Designing a nanobody against a bacterial glutaredoxin domain protein

This site asks a binder to handle charge and grease side by side. Its loops and a short helical stretch mix arginines and acidic residues with a few hydrophobic side chains, and a partner must cover the nonpolar parts without burying an unpaired charge.

The target, a bacterial glutaredoxin domain-containing protein: MSTEQFPHRIVILPARRCRRSRKIMQYLDERGIPYTRIPLETDEGVAIAQRYNMRASPGILVDGVSHNPFEILDPDRCRVDEEKARALFGPHRGQ

The starting nanobody: QVQLQESGGGLVQPGGSLRLSCAASGTISSDNRMGWYRQAPGKERELVASILSEDLIIYAESVEGRFTISRDNVKNTLYLQMNSLKPEDTAMYYCRDGKTGSWGQGTQVTVSS

Residues are numbered sequentially along each chain, not by an antibody scheme. Nothing here is measured: the structures are predictions, and each effect is judged by how a model scores the interface.

At the start, the binder's CDR2 lies across target L40, E41, V46, A49, Q50 and the R55 to S57 loop. CDR1 reaches target N53 to R55, while framework glutamates meet target R16 and R17. Each round mutates the binder and is compared with the template, the best design so far.

Round one changes S to T at position 53, and the model finds binding far less likely. This CDR2 serine lies against target R55 and hydrogen bonds to its backbone. Threonine keeps the hydroxyl, yet the complex has no reliable placement, so the added methyl may crowd a close fit.

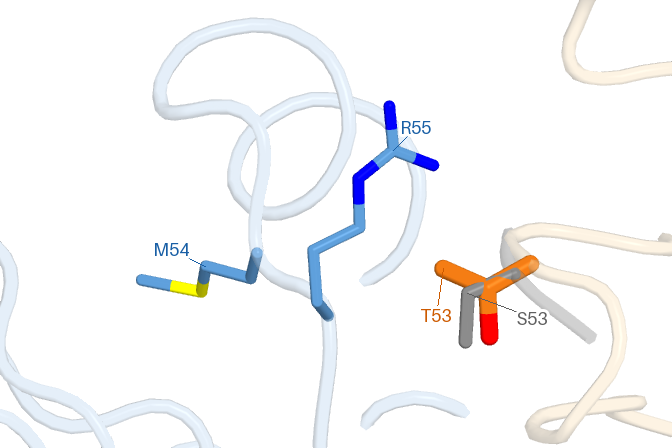
S to T at position 53 near target M54 and R55, with the old side chain gray, the new one orange and target residues blue. Only one of the repeated predictions is pictured each time, with dashes for its possible hydrogen bonds; some don't hold up in repeat predictions, and the text doesn't count them.

Round two, L to Y at position 52, gives a much poorer predicted binder. The CDR2 leucine rests on target A49 and Q50. With tyrosine the model cannot settle on a binding mode, perhaps because a rigid ring fits badly against the helix.

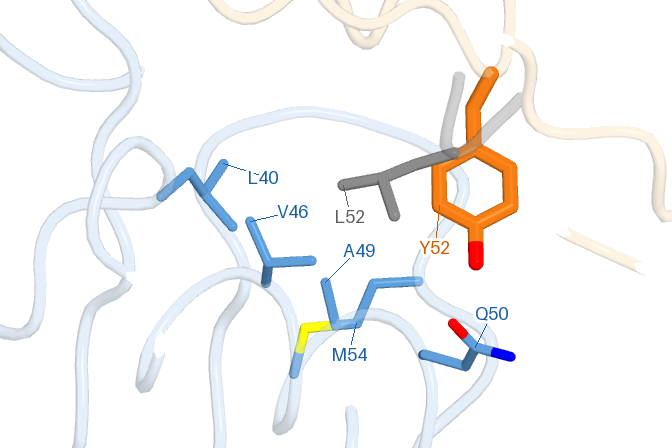
L to Y at position 52 near target V46, A49 and Q50.

Round three pairs L to I at position 52 with L to F at position 56 and is far inferior by the score. Binder L56, also in CDR2, normally touches target L40, R55, A56 and S57. Both replacements stay hydrophobic, yet docking becomes uncertain. Shape probably matters, though neither mutation can be singled out.

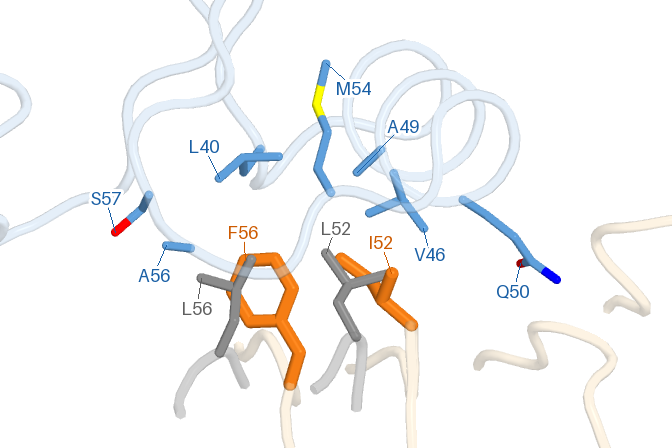
L to I at position 52 and L to F at position 56 near target L40, A49 and A56.

Round four combines L to A at position 56 with I to L at position 58, and is expected to hurt badly. The original CDR2 side chains both cover target L40, with I58 also touching target E41. Shrinking one and reshaping the other may open that cover, but no dependable complex emerges to show it.

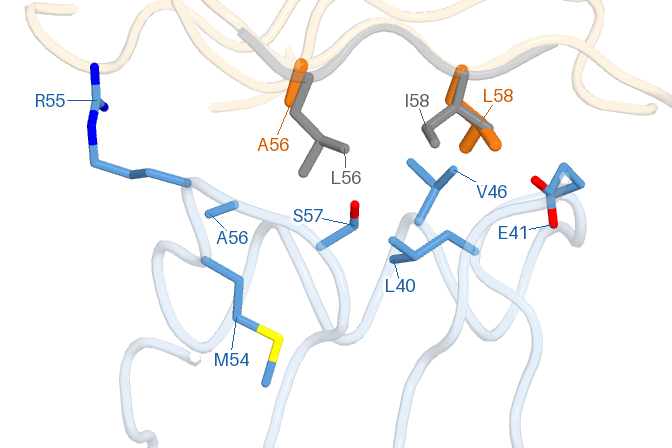
L to A at position 56 and I to L at position 58, laid onto the earlier pose, near target L40 and E41.

Round five makes I to L at position 58 alone, which is computed to be strongly unfavorable. Again the binder finds no convincing position. Leucine matches isoleucine in size but branches farther from the backbone, which may suit target L40 and E41 poorly. This mutation is damaging enough that the previous round says little about alanine.

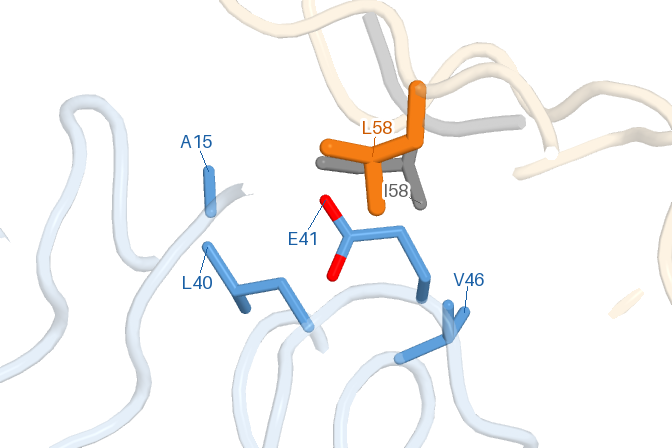
I to L at position 58 near target L40 and E41.

In round six, D to G at position 31 and S to R at position 50 yield a design much less likely to bind, by the model. Glycine removes CDR1's salt bridge to target R55, while arginine puts a long cation where a small CDR2 serine meets target V46. Either could explain why the predicted docking becomes unreliable.

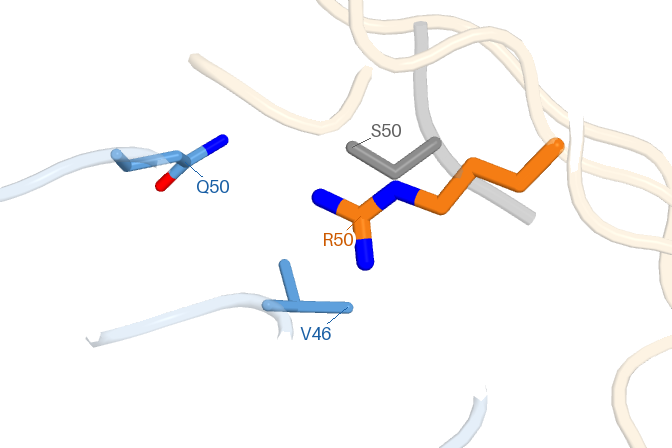
S to R at position 50 near target V46 and Q50.

Round seven brings I to V at position 58 and G to H at position 98, producing a better predicted binder that becomes the template. Valine keeps isoleucine's branching near the backbone and its contacts with target L40 and E41. In CDR3, where glycine only grazes target Q50, histidine lies against target V46.

The surroundings shift too. Binder Y37 gains a hydrogen bond and packing with target D43, and binder L52 now reaches target L40. Binder L47 loses its backbone bond to D43, and both it and binder S50 loosen from V46. The credit belongs to the pair, since neither mutation is tried alone.

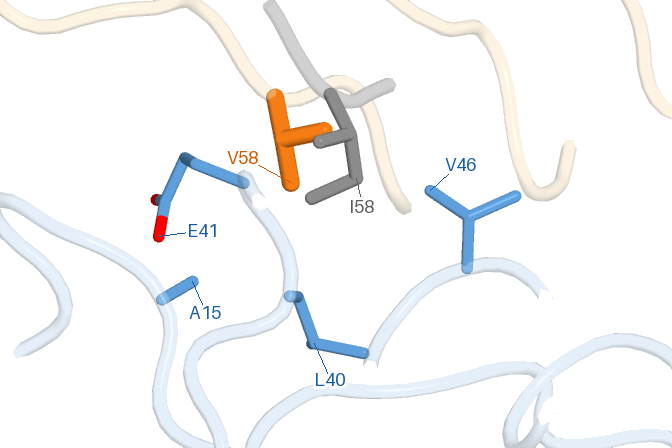
I to V at position 58 near target L40, E41 and V46.

Round eight, L to Q at position 52, is inferior by the score. In the new template, leucine sits on target L40 and V46, whereas glutamine only brushes V46, A49 and Q50. A salt bridge from binder E61 to target R16 also disappears. A polar amide seems a poor substitute on this hydrophobic patch.

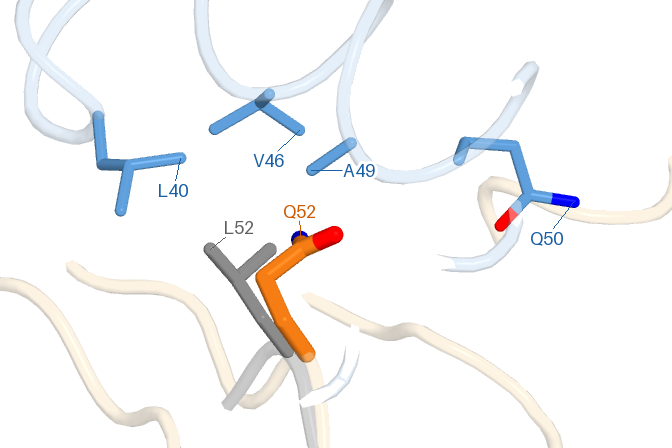
L to Q at position 52 near target L40, V46 and Q50.

Round nine changes R to H at position 33 and is expected to hurt. The CDR1 arginine hydrogen bonds to target Q50, N53 and the M54 backbone, despite sitting near the like charge of target R55. Histidine keeps the Q50 and M54 bonds and touches A49, but lets go of N53. Elsewhere, new backbone bonds to target R55 and R16 accompany lost packing on D43 and V46 and loss of binder E61's salt bridge. Arginine's reach appears worth the possible repulsion.

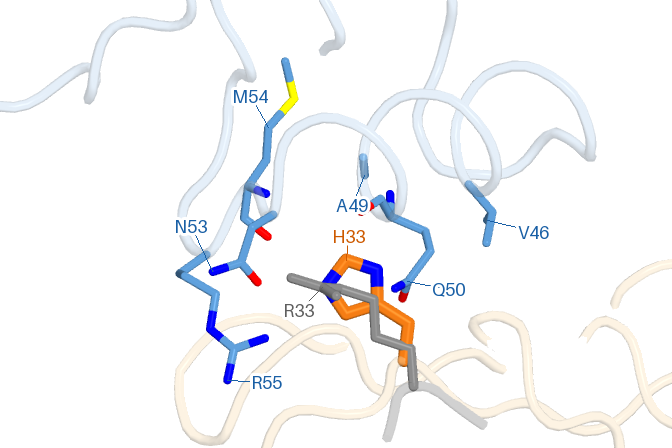
R to H at position 33 near target Q50, N53, M54 and R55.

With L to E at position 52, round ten is computed to be highly unfavorable. No credible complex is predicted, plausibly because a carboxylate is costly to bury against target L40 and V46.

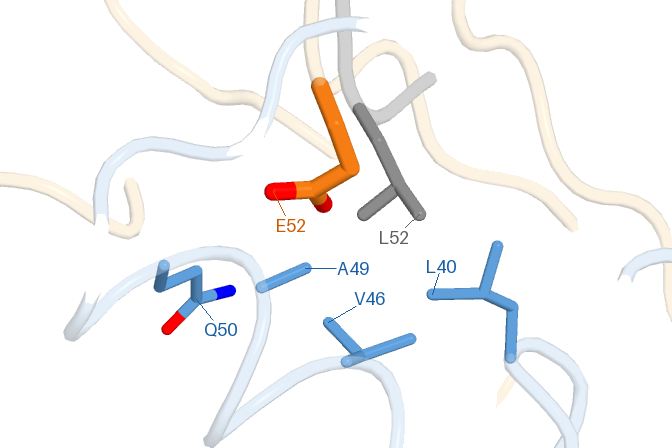
L to E at position 52 near target L40 and V46.

Round eleven, S to K at position 30, is superior by the score and joins V58 and H98 in the template. Neither side chain at this CDR1 position touches the target consistently, so the contacts do not explain the gain.

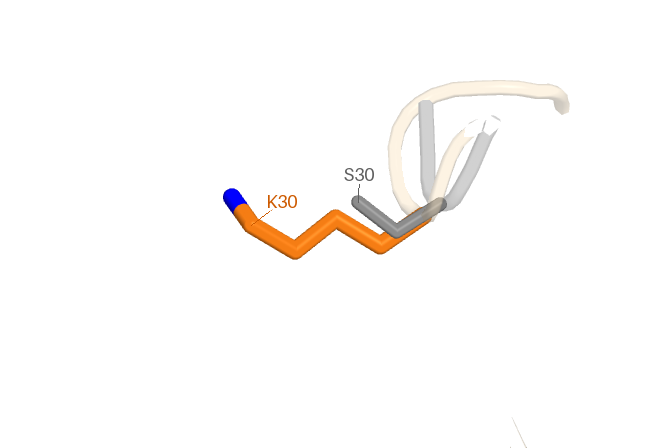
S to K at position 30, with no target residue close enough to draw.

Round twelve makes S to K at position 50 and H to M at position 98, giving a far poorer predicted binder. The serine skims target V46 and the histidine rests on it, while the variant has no trustworthy placement. Both designs with a long cation at position 50 fare badly, suggesting limited room, but each carries a second mutation.

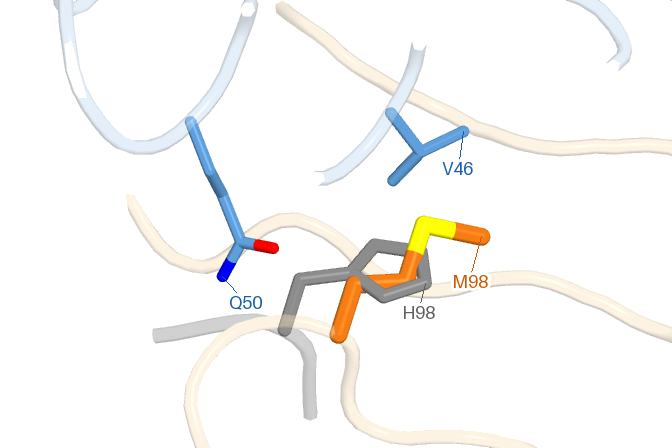
H to M at position 98 near target V46 and Q50.

Round thirteen, Y to D at position 59, leaves the score about level, and the template stands. The CDR2 tyrosine makes only glancing contact with target R16 and E41. Aspartate forms a salt bridge and a backbone hydrogen bond with R16, and binder L56 picks up target S57. Another charge pair may add little where binder E61 and E64 already attend R16.

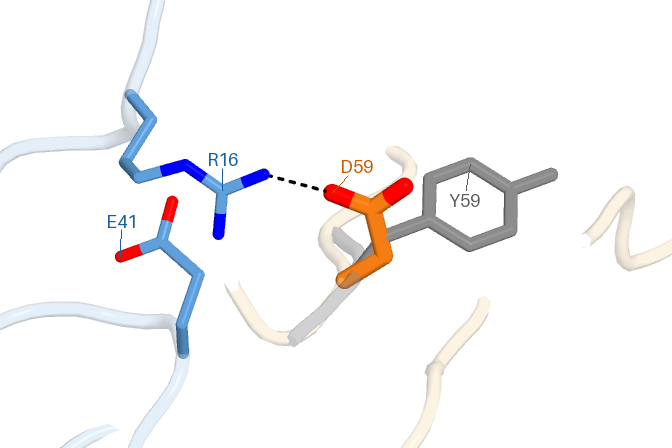
Y to D at position 59 near target R16 and E41.

In round fourteen, L to Y at position 56 and Y to W at position 59 are expected to hurt severely. The template's L56 fits against target L40 and A56, while Y59 is peripheral. With both enlarged, the model cannot place the binder with assurance. Crowding is plausible, but the blame cannot be divided.

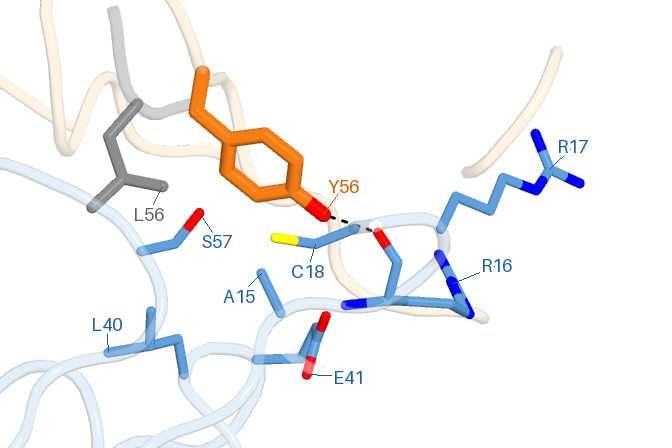
L to Y at position 56 near target R16, L40 and S57.

Round fifteen makes L to F at position 56 alone, and binding is much less likely, by the model. The ring keeps target L40 but trades A56 for S57, and binder S53 loses both its packing on target R55 and its bond to that backbone. The extra bulk seems to pry CDR2 off the loop, which could also explain the other aromatic variants here.

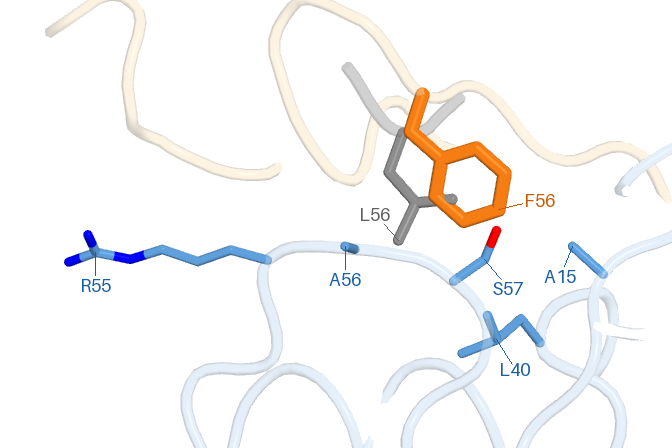
L to F at position 56 near target L40, R55, A56 and S57.

Round sixteen, L to N at position 52, is far inferior by the score. Asparagine has roughly leucine's shape but is polar, and the docking is left unresolved. It probably cannot replace the nonpolar contact with target L40 and V46.

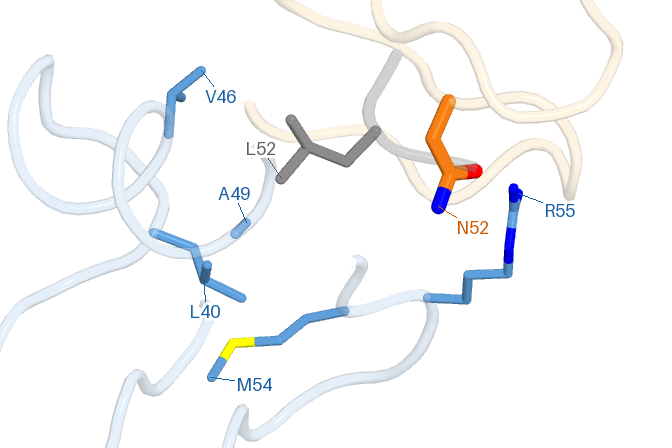
L to N at position 52, laid onto the earlier pose, near target L40 and V46.

The best design is the template from round eleven, carrying K30, V58 and H98. It is a far better predicted binder than the start, although confidence in its interface is only moderate.

The final sequence: QVQLQESGGGLVQPGGSLRLSCAASGTISKDNRMGWYRQAPGKERELVASILSEDLIVYAESVEGRFTISRDNVKNTLYLQMNSLKPEDTAMYYCRDHKTGSWGQGTQVTVSS

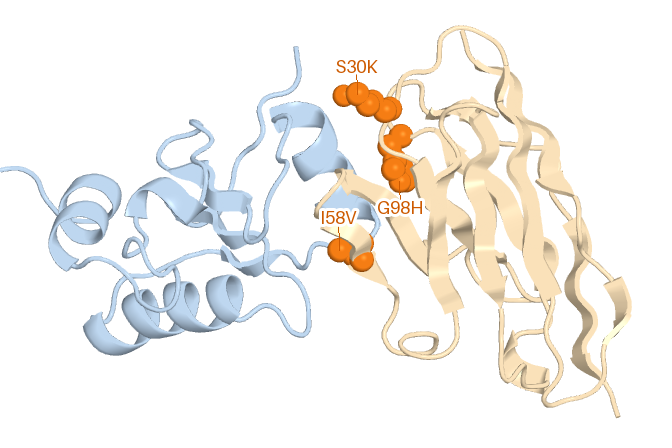
The whole final complex, with the target pale blue, the binder pale orange and side chains that differ from the start as orange spheres.

Against this target, the predictions favor closely fitted aliphatic side chains over target L40 and V46: leucine at binder positions 52 and 56, and valine at 58, supported only together with histidine at 98. Around that core, they favor a small serine at 53 against the target R55 backbone and arginine at 33 reaching target Q50, N53 and M54. The final model also pairs binder Y37 and R96 with target D43, and binder E61 and E64 with the R16 and R17 patch, though these binder positions are never mutated. Lysine at 30 is favored for no evident reason.

The predictions argue against aromatic rings at 52 or 56, polar or charged groups at 52, threonine at 53, leucine at 58 and, less certainly, long cations at 50. Fit over the hydrophobic patch appears to matter more than an extra salt bridge at its edge.